A tryptophan on a strand of the bacterial molybdopterin synthase catalytic subunit lay at the center of this site, with a second tryptophan and a loop tyrosine nearby. The binder was an 88-residue helical minibinder. All structures and outcomes here were computed, and none was measured.

Target sequence: MFSAIVRERIDPAHVLTLIGADQDGASLLFLGVVRDHNDGRSVGGMRYDTYEEMAAEVLSEIVDEAARSAGTDRIATIHRTGELEVGEVSVAIAVSSPHRAQAYDASRYIIEEIKKRLPVWKKERYSDGAEEWVEGRTPRAPDVAHQAPGAPDVAPKADGS

Starting binder: GLTREQRHAIQVLYIGYLIFAAKDGPSAVSDQDLEALARVANEPDLLARLRLIGDSLVRIKAKESPQAAENVREVAERFDRAAERLRQ

Backbone model:
Amino acid sequence: MFSAIVRERIDPAHVLTLIGADQDGASLLFLGVVRDHNDGRSVGGMRYDTYEEMAAEVLSEIVDEAARSAGTDRIATIHRTGELEVGEVSVAIAVSSPHRAQAYDASRYIIEEIKKRLPVWKKERYSDGAEEWVEGRTPRAPDVAHQAPGAPDVAPKADGS
Amino acid sequence: GLTREQRHAIQVLYIGYLIFAAKDGPSAVSDQDLEALARVANEPDLLARLRLIGDSLVRIKAKESPQAAENVREVAERFDRAAERLRQ
């Protein structure tokens, strides 16, 4: 199993080399890619910001959970932070397993939990020069205080694309 | 006491405030927000952890720009004062 938070460009071909075993009959690669468009506005680029120490811990936990539930430990997940241009990969999830159902289950679990739990914030830079925090709006402390004790407001979701 | 999930959410919220301040300036986070966070972060161990996070983010943001680090430091200091006032 491999997980990392990186500032460098993600190479999908390299990520695929981190998985595989002789018993595996299925491989799956998911890529989140920066689009040139968001909500009708032209996007020139974006920045993912985070506290990398905590993001790495959360990502490792998500991958460990997926491995246990899907029954494969041949998983590599890399999430990029910092400045990204349109067309660059923001997240890569590679899974190999004996049968395709395990790979689909693990990949889906990982991307959905990243969106729920990974503490990343996305700021988009639009073509007109405006910048906006989009996915991952910081919840206000009153929201946390008003929640039931067992259901706190969680981190803004990670954008898997 | 706070659950593990609540402590995690509080840490994430604080990190988000510091990240917004680093990019947008210390006024991106209001004193009301910091005071409300200090009220829910009402355990000494959690407050100490938040202080360590603030110190770490100052160092990290200093690699990006001195202004980003100063913005984080200002908000972290405002949070610490709010927490101290609420303990009295």
């Amino acid at each position: 199993m491999f997980s990392a938070i990186v500032r460098e460009r993600i190479d999908p071909a390299h990520v695929l080399t981190l998985i595989g075993a002789d018993q595996d009959g299925a491989s799956l690669l998911f890529l989140g890619v920066v689009r040139d468009h968001n909500d009708g506005r032209s996007v020139g680029g974006m920045r993912y910001d985070t506290y990398e120490e905590m993001a790495a811990e959360v990502l490792s936990e998500i991958v460990d959970e997926a491995a246990r539930s899907a029954g494969t430990d041949r998983i590599a997940t890399i999430h990029r932070t910092g400045e990204l241009e349109v067309g660059e990969v923001s997240v890569a999830i590679a899974v190999s397993s004996p049968h395709r159902a395990q790979a689909y289950d693990a990949s889906r679990y990982i991307i959905e939990e990243i969106k729920k739990r990974l503490p990343v914030w996305k700021k988009e830079r639009y073509s007109d020069g405006a910048e906006e925090w989009v996915e991952g709006r910081t919840p206000r402390a009153p929201d946390v205080a008003h929640q039931a004790p067992g259901a706190p407001d969680v981190a803004p979701k990670a954008d898997g694309s | 006491g706070l659950t593990r999930e609540q402590r995690h959410a509080i840490q994430v919220l604080y990190i988000g405030y510091l990240i917004f301040a680093a990019k947008d300036g210390p006024s991106a986070v209001s004193d009301q927000d910091l005071e409300a966070l200090a009220r829910v972060a009402n355990e000494p161990d959690l407050l100490a952890r938040l202080r360590l996070i603030g110190d770490s983010l100052v160092r990290i943001k200093a690699k990006e720009s001195p202004q980003a680090a100063e913005n984080v430091r200002e908000v972290a200091e405002r949070f610490d004062r709010a927490a101290e006032r609420l303990r009295q």

That tryptophan, W121, met V12, I15, I19 and F20 of binder helix 1, while helix 3 covered target Y51 and reached target R47 and D49. Each trial made one or more swaps in the baseline, the best binder up to that point.

In trial 1, E5L gave a much poorer predicted binder. Binder E5, in helix 1, had no steady target contact, so the contacts did not explain why the variant could not be placed reliably.

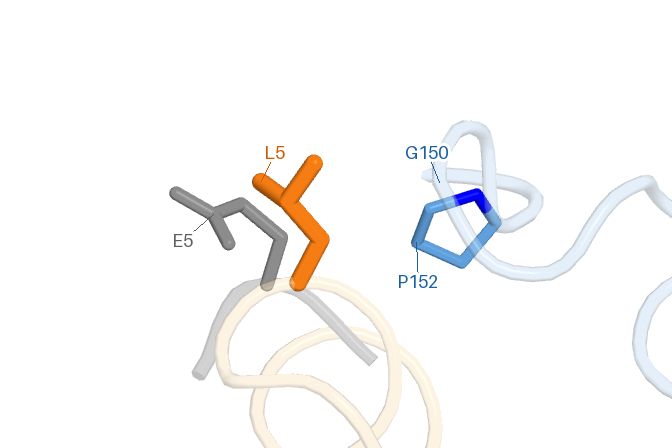
E5L overlaid on the baseline pose, with the old side chain gray, the new one orange, and target G150 and P152 blue. Each close-up shows one of several predicted models, with close polar atoms joined by dashes; the text follows the consensus of the predictions, so the two can differ.

Trial 2, F20R/K23Q/A36E, underperformed badly in silico and had no dependable pose. Binder F20 had rested against target W121 and W133, K23 had touched W133 and paired with target E83, and A36 in helix 2 had no lasting contact. Putting a charge between the tryptophans may have hurt, but no swap was isolated.

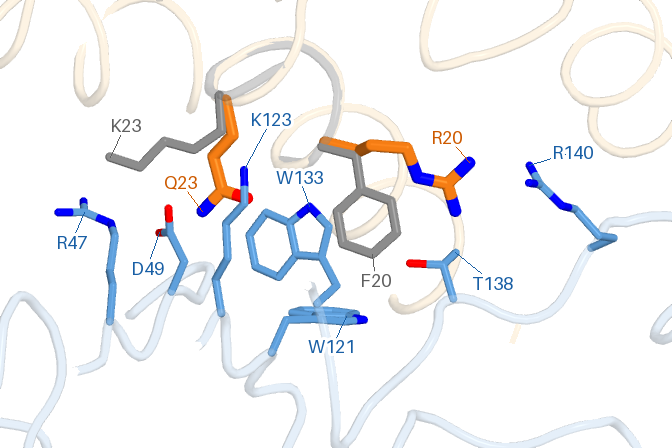
F20R and K23Q overlaid on the baseline pose near target R47, W121 and W133.

F20I alone, in trial 3, also made a far poorer predicted binder, with no trustworthy placement. Isoleucine is hydrophobic too, so the two target tryptophans probably favored the reach and flat face of the phenyl ring.

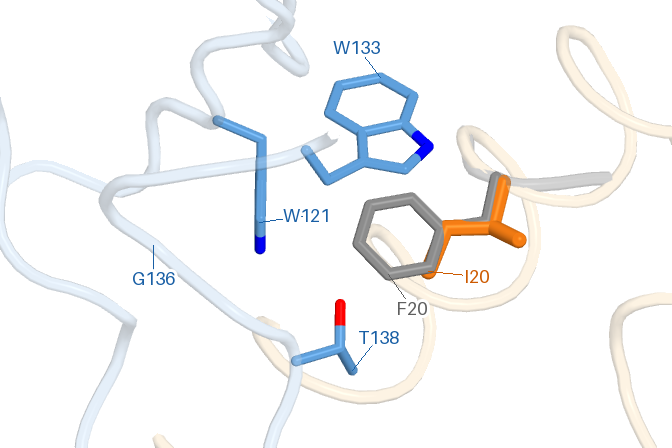
F20I overlaid on the baseline pose beside target W121 and W133.

Trial 4 combined G16H/F20H/A28D and strongly underperformed in silico, leaving the pose uncertain. Binder G16 had grazed target W121, and loop residue A28 had no steady contact. Crowding at 16 or a more polar ring at 20 could each have contributed.

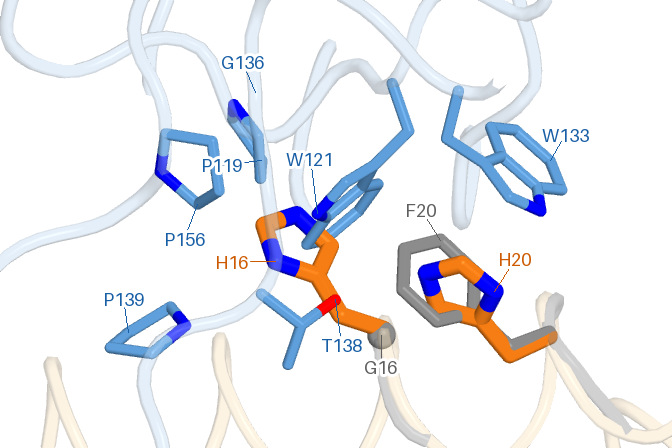
G16H and F20H overlaid on the baseline pose near target P119, W121 and W133.

With F20S, trial 5 produced a poorer predicted binder, again without a reliable pose. Serine presumably could not cover the tryptophans as the ring had. The contacts did not explain why it cost less than isoleucine.

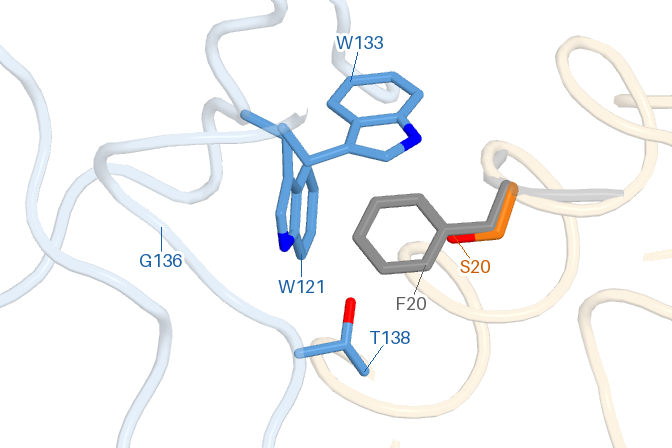
F20S overlaid on the baseline pose beside target W121 and W133.

D33G underperformed by a wide margin in silico in trial 6. Binder D33 had only brushed target A141, yet the variant had no convincing placement. Glycine may have destabilized helix 2.

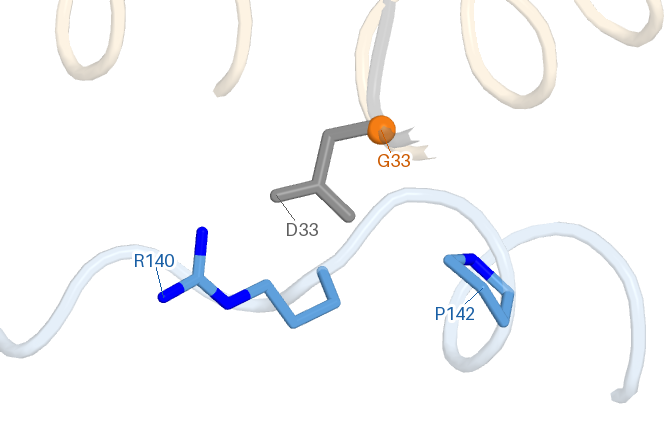
D33G overlaid on the baseline pose near target R140 and P142.

Trial 7, K23Q alone, gave a much better predicted binder and became the baseline. The helix 1 lysine had formed a salt bridge with target E83 but sat close to the positive target R47. In a shifted pose, glutamine lay against R47 and kept the W133 contact. Relief of repulsion apparently outweighed the lost bridge, which also pointed to the other swaps as the trouble in trial 2.

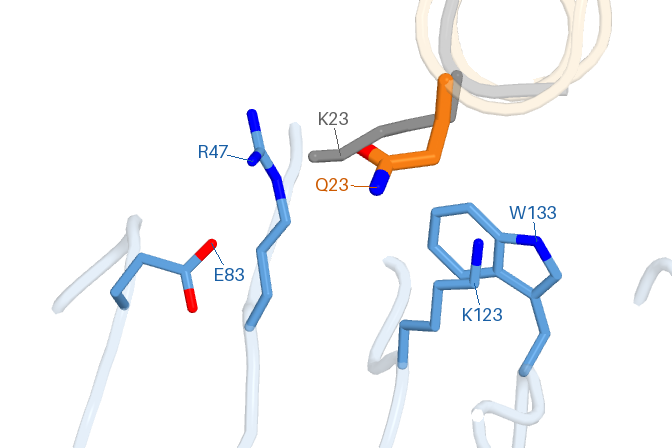
K23Q among target R47, E83, K123 and W133.

In trial 8, A9L/I19V/S56M was a far poorer predicted binder and could not be positioned with confidence. Binder I19 had nestled among target D49, T50, W121 and W133, while S56 had met target Y51 and A9 had skimmed target V144. Shortening I19 was a plausible cause, though either bulkier swap could have interfered.

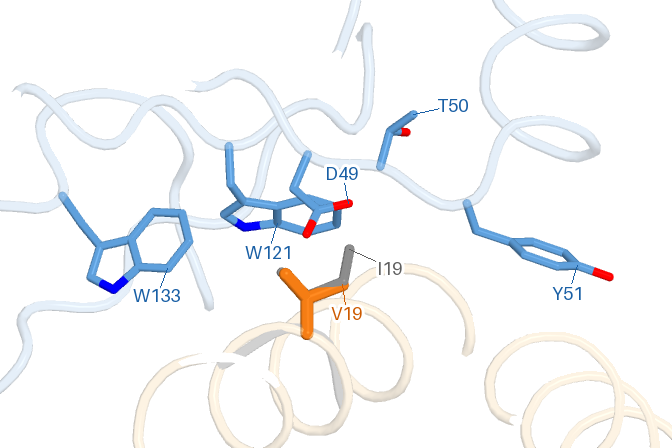
I19V overlaid on the baseline pose among target D49, T50, W121 and W133.

K61Y, in trial 9, greatly outperformed the baseline in silico and was kept. This helix 3 lysine had bridged to target D49 while also lying near R47. Tyrosine hydrogen-bonded to D49 instead, probably preserving a polar partner without the repulsion. Binder L13 lost a contact with target A141.

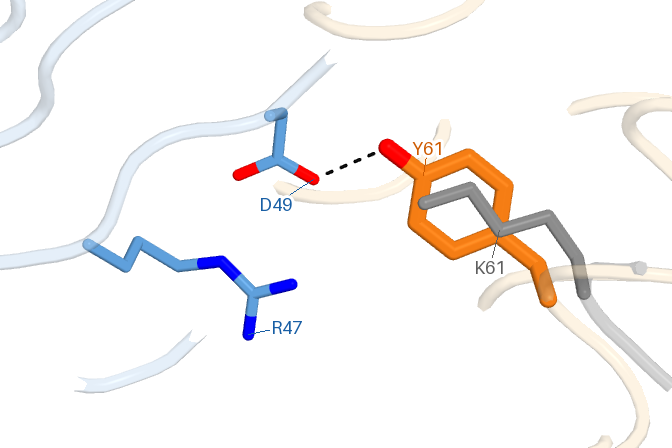
K61Y beside target R47 and D49.

Trial 10, Q6R, left predicted binding about the same and was not kept. Binder Q6 in helix 1 had touched target A145 and hydrogen-bonded to its backbone, whereas arginine only grazed target Q147. That bond seemed to count for little.

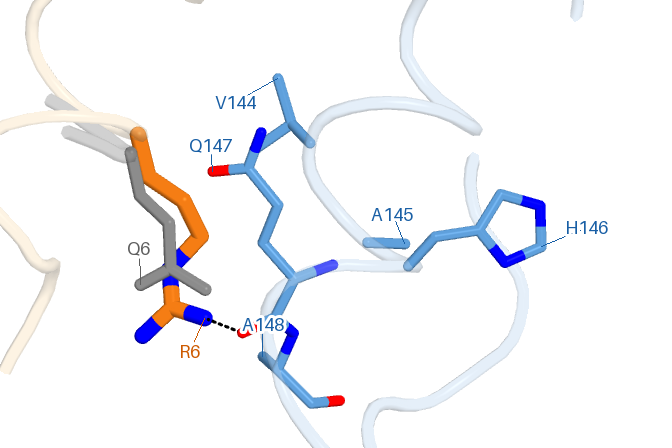
Q6R near target A145 and Q147.

H8F underperformed in silico in trial 11. Binder H8 in helix 1 had contacted target M54 and P149, and phenylalanine met M54 and V58 instead. The pose moved and binder Q6 lost its hold on target A145, but no single contact clearly explained the decline.

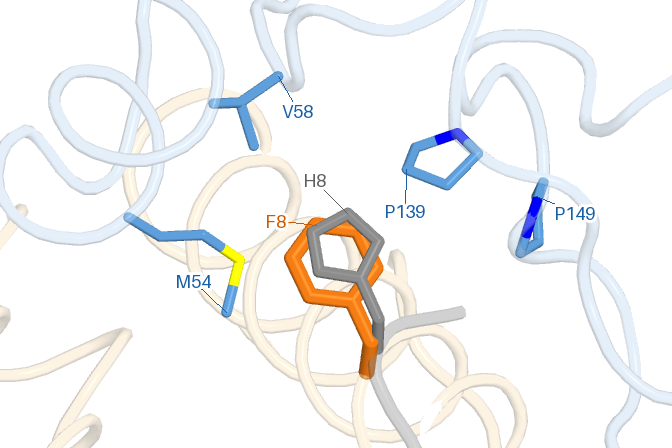
H8F near target M54, V58 and P149.

In trial 12, L13F performed about level with the baseline in silico and was set aside. The helix 1 leucine had lain against target P139, V144 and V154, while phenylalanine barely reached P142. The shifted pose also cost binder E5 and Q6 their contacts, suggesting that this stretch of target loop offered little anchorage.

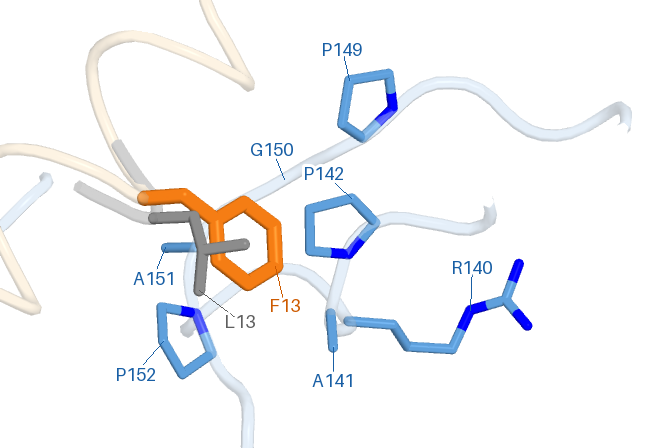
L13F near target A141, P142 and P149.

Trial 13, A9V/G16D/Y17E, yielded a much poorer predicted binder with no reliable pose. Binder Y17 had touched target T138 and hydrogen-bonded to the P139 backbone. Binder A9 had lightly met target V144, as G16 had W121 and V154. An acid pressed against W121 or the loss of the tyrosine might have been responsible.

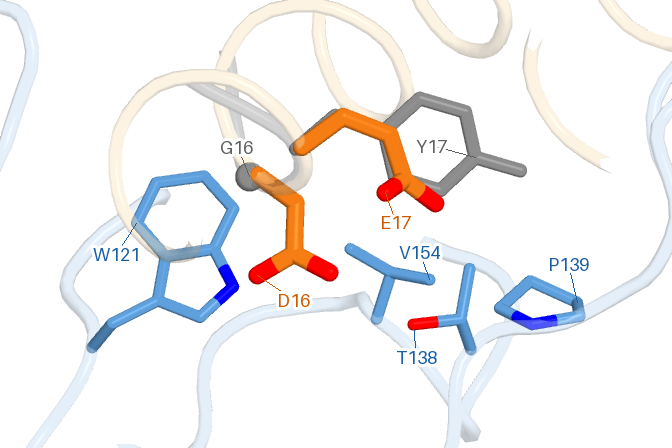
G16D and Y17E overlaid on the baseline pose near target W121, T138 and P139.

Q23L made no real difference to predicted binding in trial 14, so glutamine stayed. Leucine leaned on the same target residues, R47 and W133, supporting the idea that losing the positive charge had mattered more than gaining an amide.

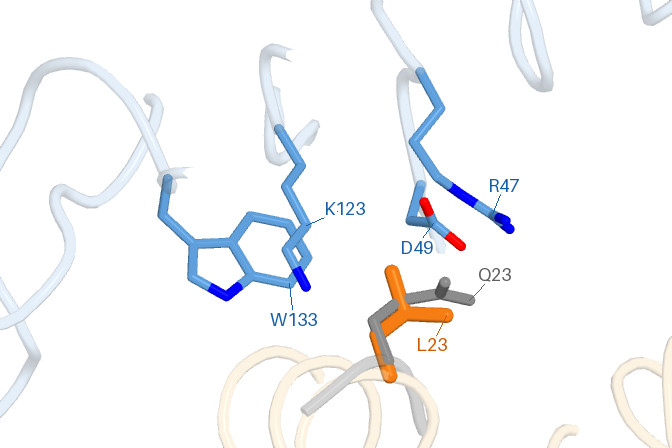
Q23L beside target R47 and W133.

In trial 15, Y61F underperformed severely in silico, and its placement became uncertain. The swap removed only the hydroxyl that had bonded to target D49. Lysine and tyrosine could both engage that carboxylate, so a neutral ring alone appeared insufficient.

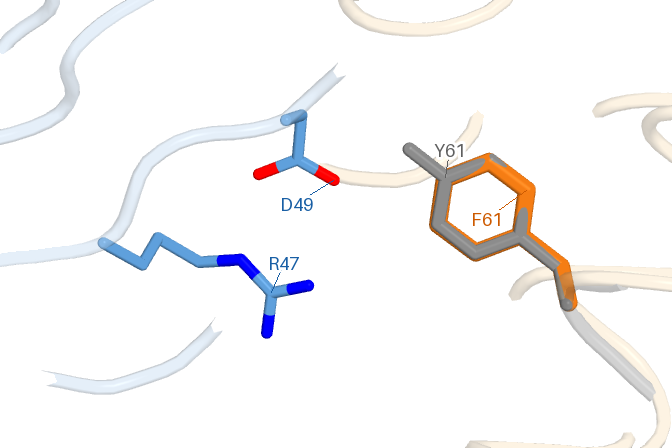
Y61F overlaid on the baseline pose beside target R47 and D49.

Trial 16, L52K/S56G/I60Q in helix 3, gave a better predicted binder, and all three swaps were carried forward. Binder S56 and I60 had rested on target Y51, and L52 had no steady contact. Afterward K52 and G56 only brushed Y51, while Q60 lay against target E52 and hydrogen-bonded to the backbone of T50 and E52. As the pose shifted, binder A9 gained target P142 and Q23 gained target D49, while E5 and Q6 lost their contacts. The new backbone bonds were a plausible source of the gain, but I60Q was not tested alone.

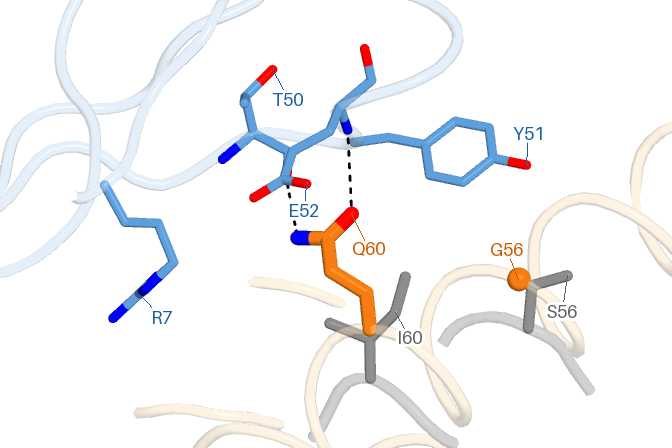
I60Q and S56G near target T50, Y51 and E52.

G1D/I15A/F20W underperformed in silico in trial 17. Binder position 1 had no steady contact either way. I15 had fitted among target Y51, M54 and W121, which alanine scarcely reached. Binder W20 kept target W133 but traded W121, A158 and D159 for T138 and P139. In the altered pose, target M54 lost binder H8 and Q11 and gained I53, and binder A9 left P142. Thinner packing around W121 was a likely cost, though it could not be assigned to one swap.

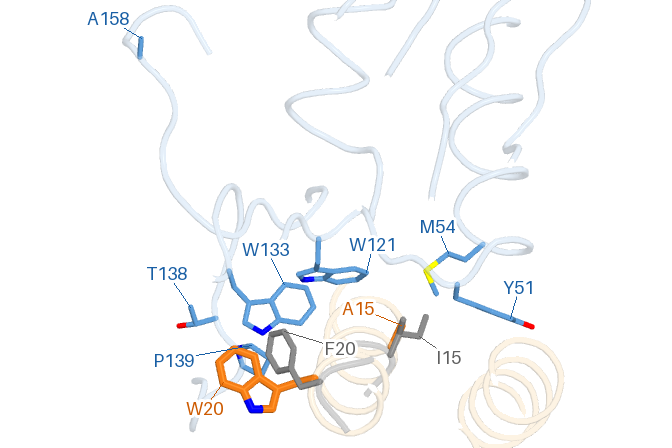
F20W and I15A among target Y51, M54, W121 and W133.

The best design overall came from trial 16. It carried K23Q/L52K/S56G/I60Q/K61Y and was a far better predicted binder than the start.

Final binder: GLTREQRHAIQVLYIGYLIFAAQDGPSAVSDQDLEALARVANEPDLLARLRKIGDGLVRQYAKESPQAAENVREVAERFDRAAERLRQ

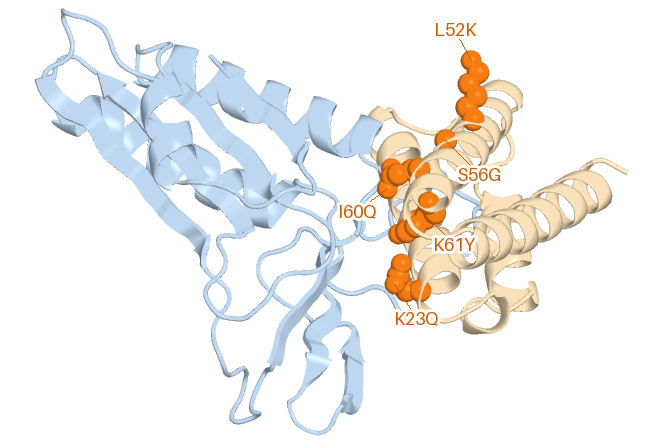
The final complex, with the target pale blue, the binder pale orange, and side chains that differ from the start as orange spheres.

The predictions favored a hydrophobic helix 1 face, with V12, I15, I19 and F20 over target W121 and its neighbors, and phenylalanine preferred at 20. Binder I53 and L57 covered target Y51. Beside target R47 and D49, the predictions favored a neutral side chain at 23, either glutamine or leucine, and an uncharged hydrogen-bond donor, tyrosine, at 61. Glutamine at 60, reaching the target backbone, had support only as part of a triple swap. Salt bridges edged the final interface, from binder D24 to target K123, binder R49 to target E53, and binder E64 to target R7 and R47. The models argued against lysine near R47, losing the hydroxyl at 61, phenylalanine at 8, and leucine at 5 or glycine at 33 despite their sparse contacts. Less certainly, they disfavored shortening I15 or I19 and replacing G16 with a larger residue.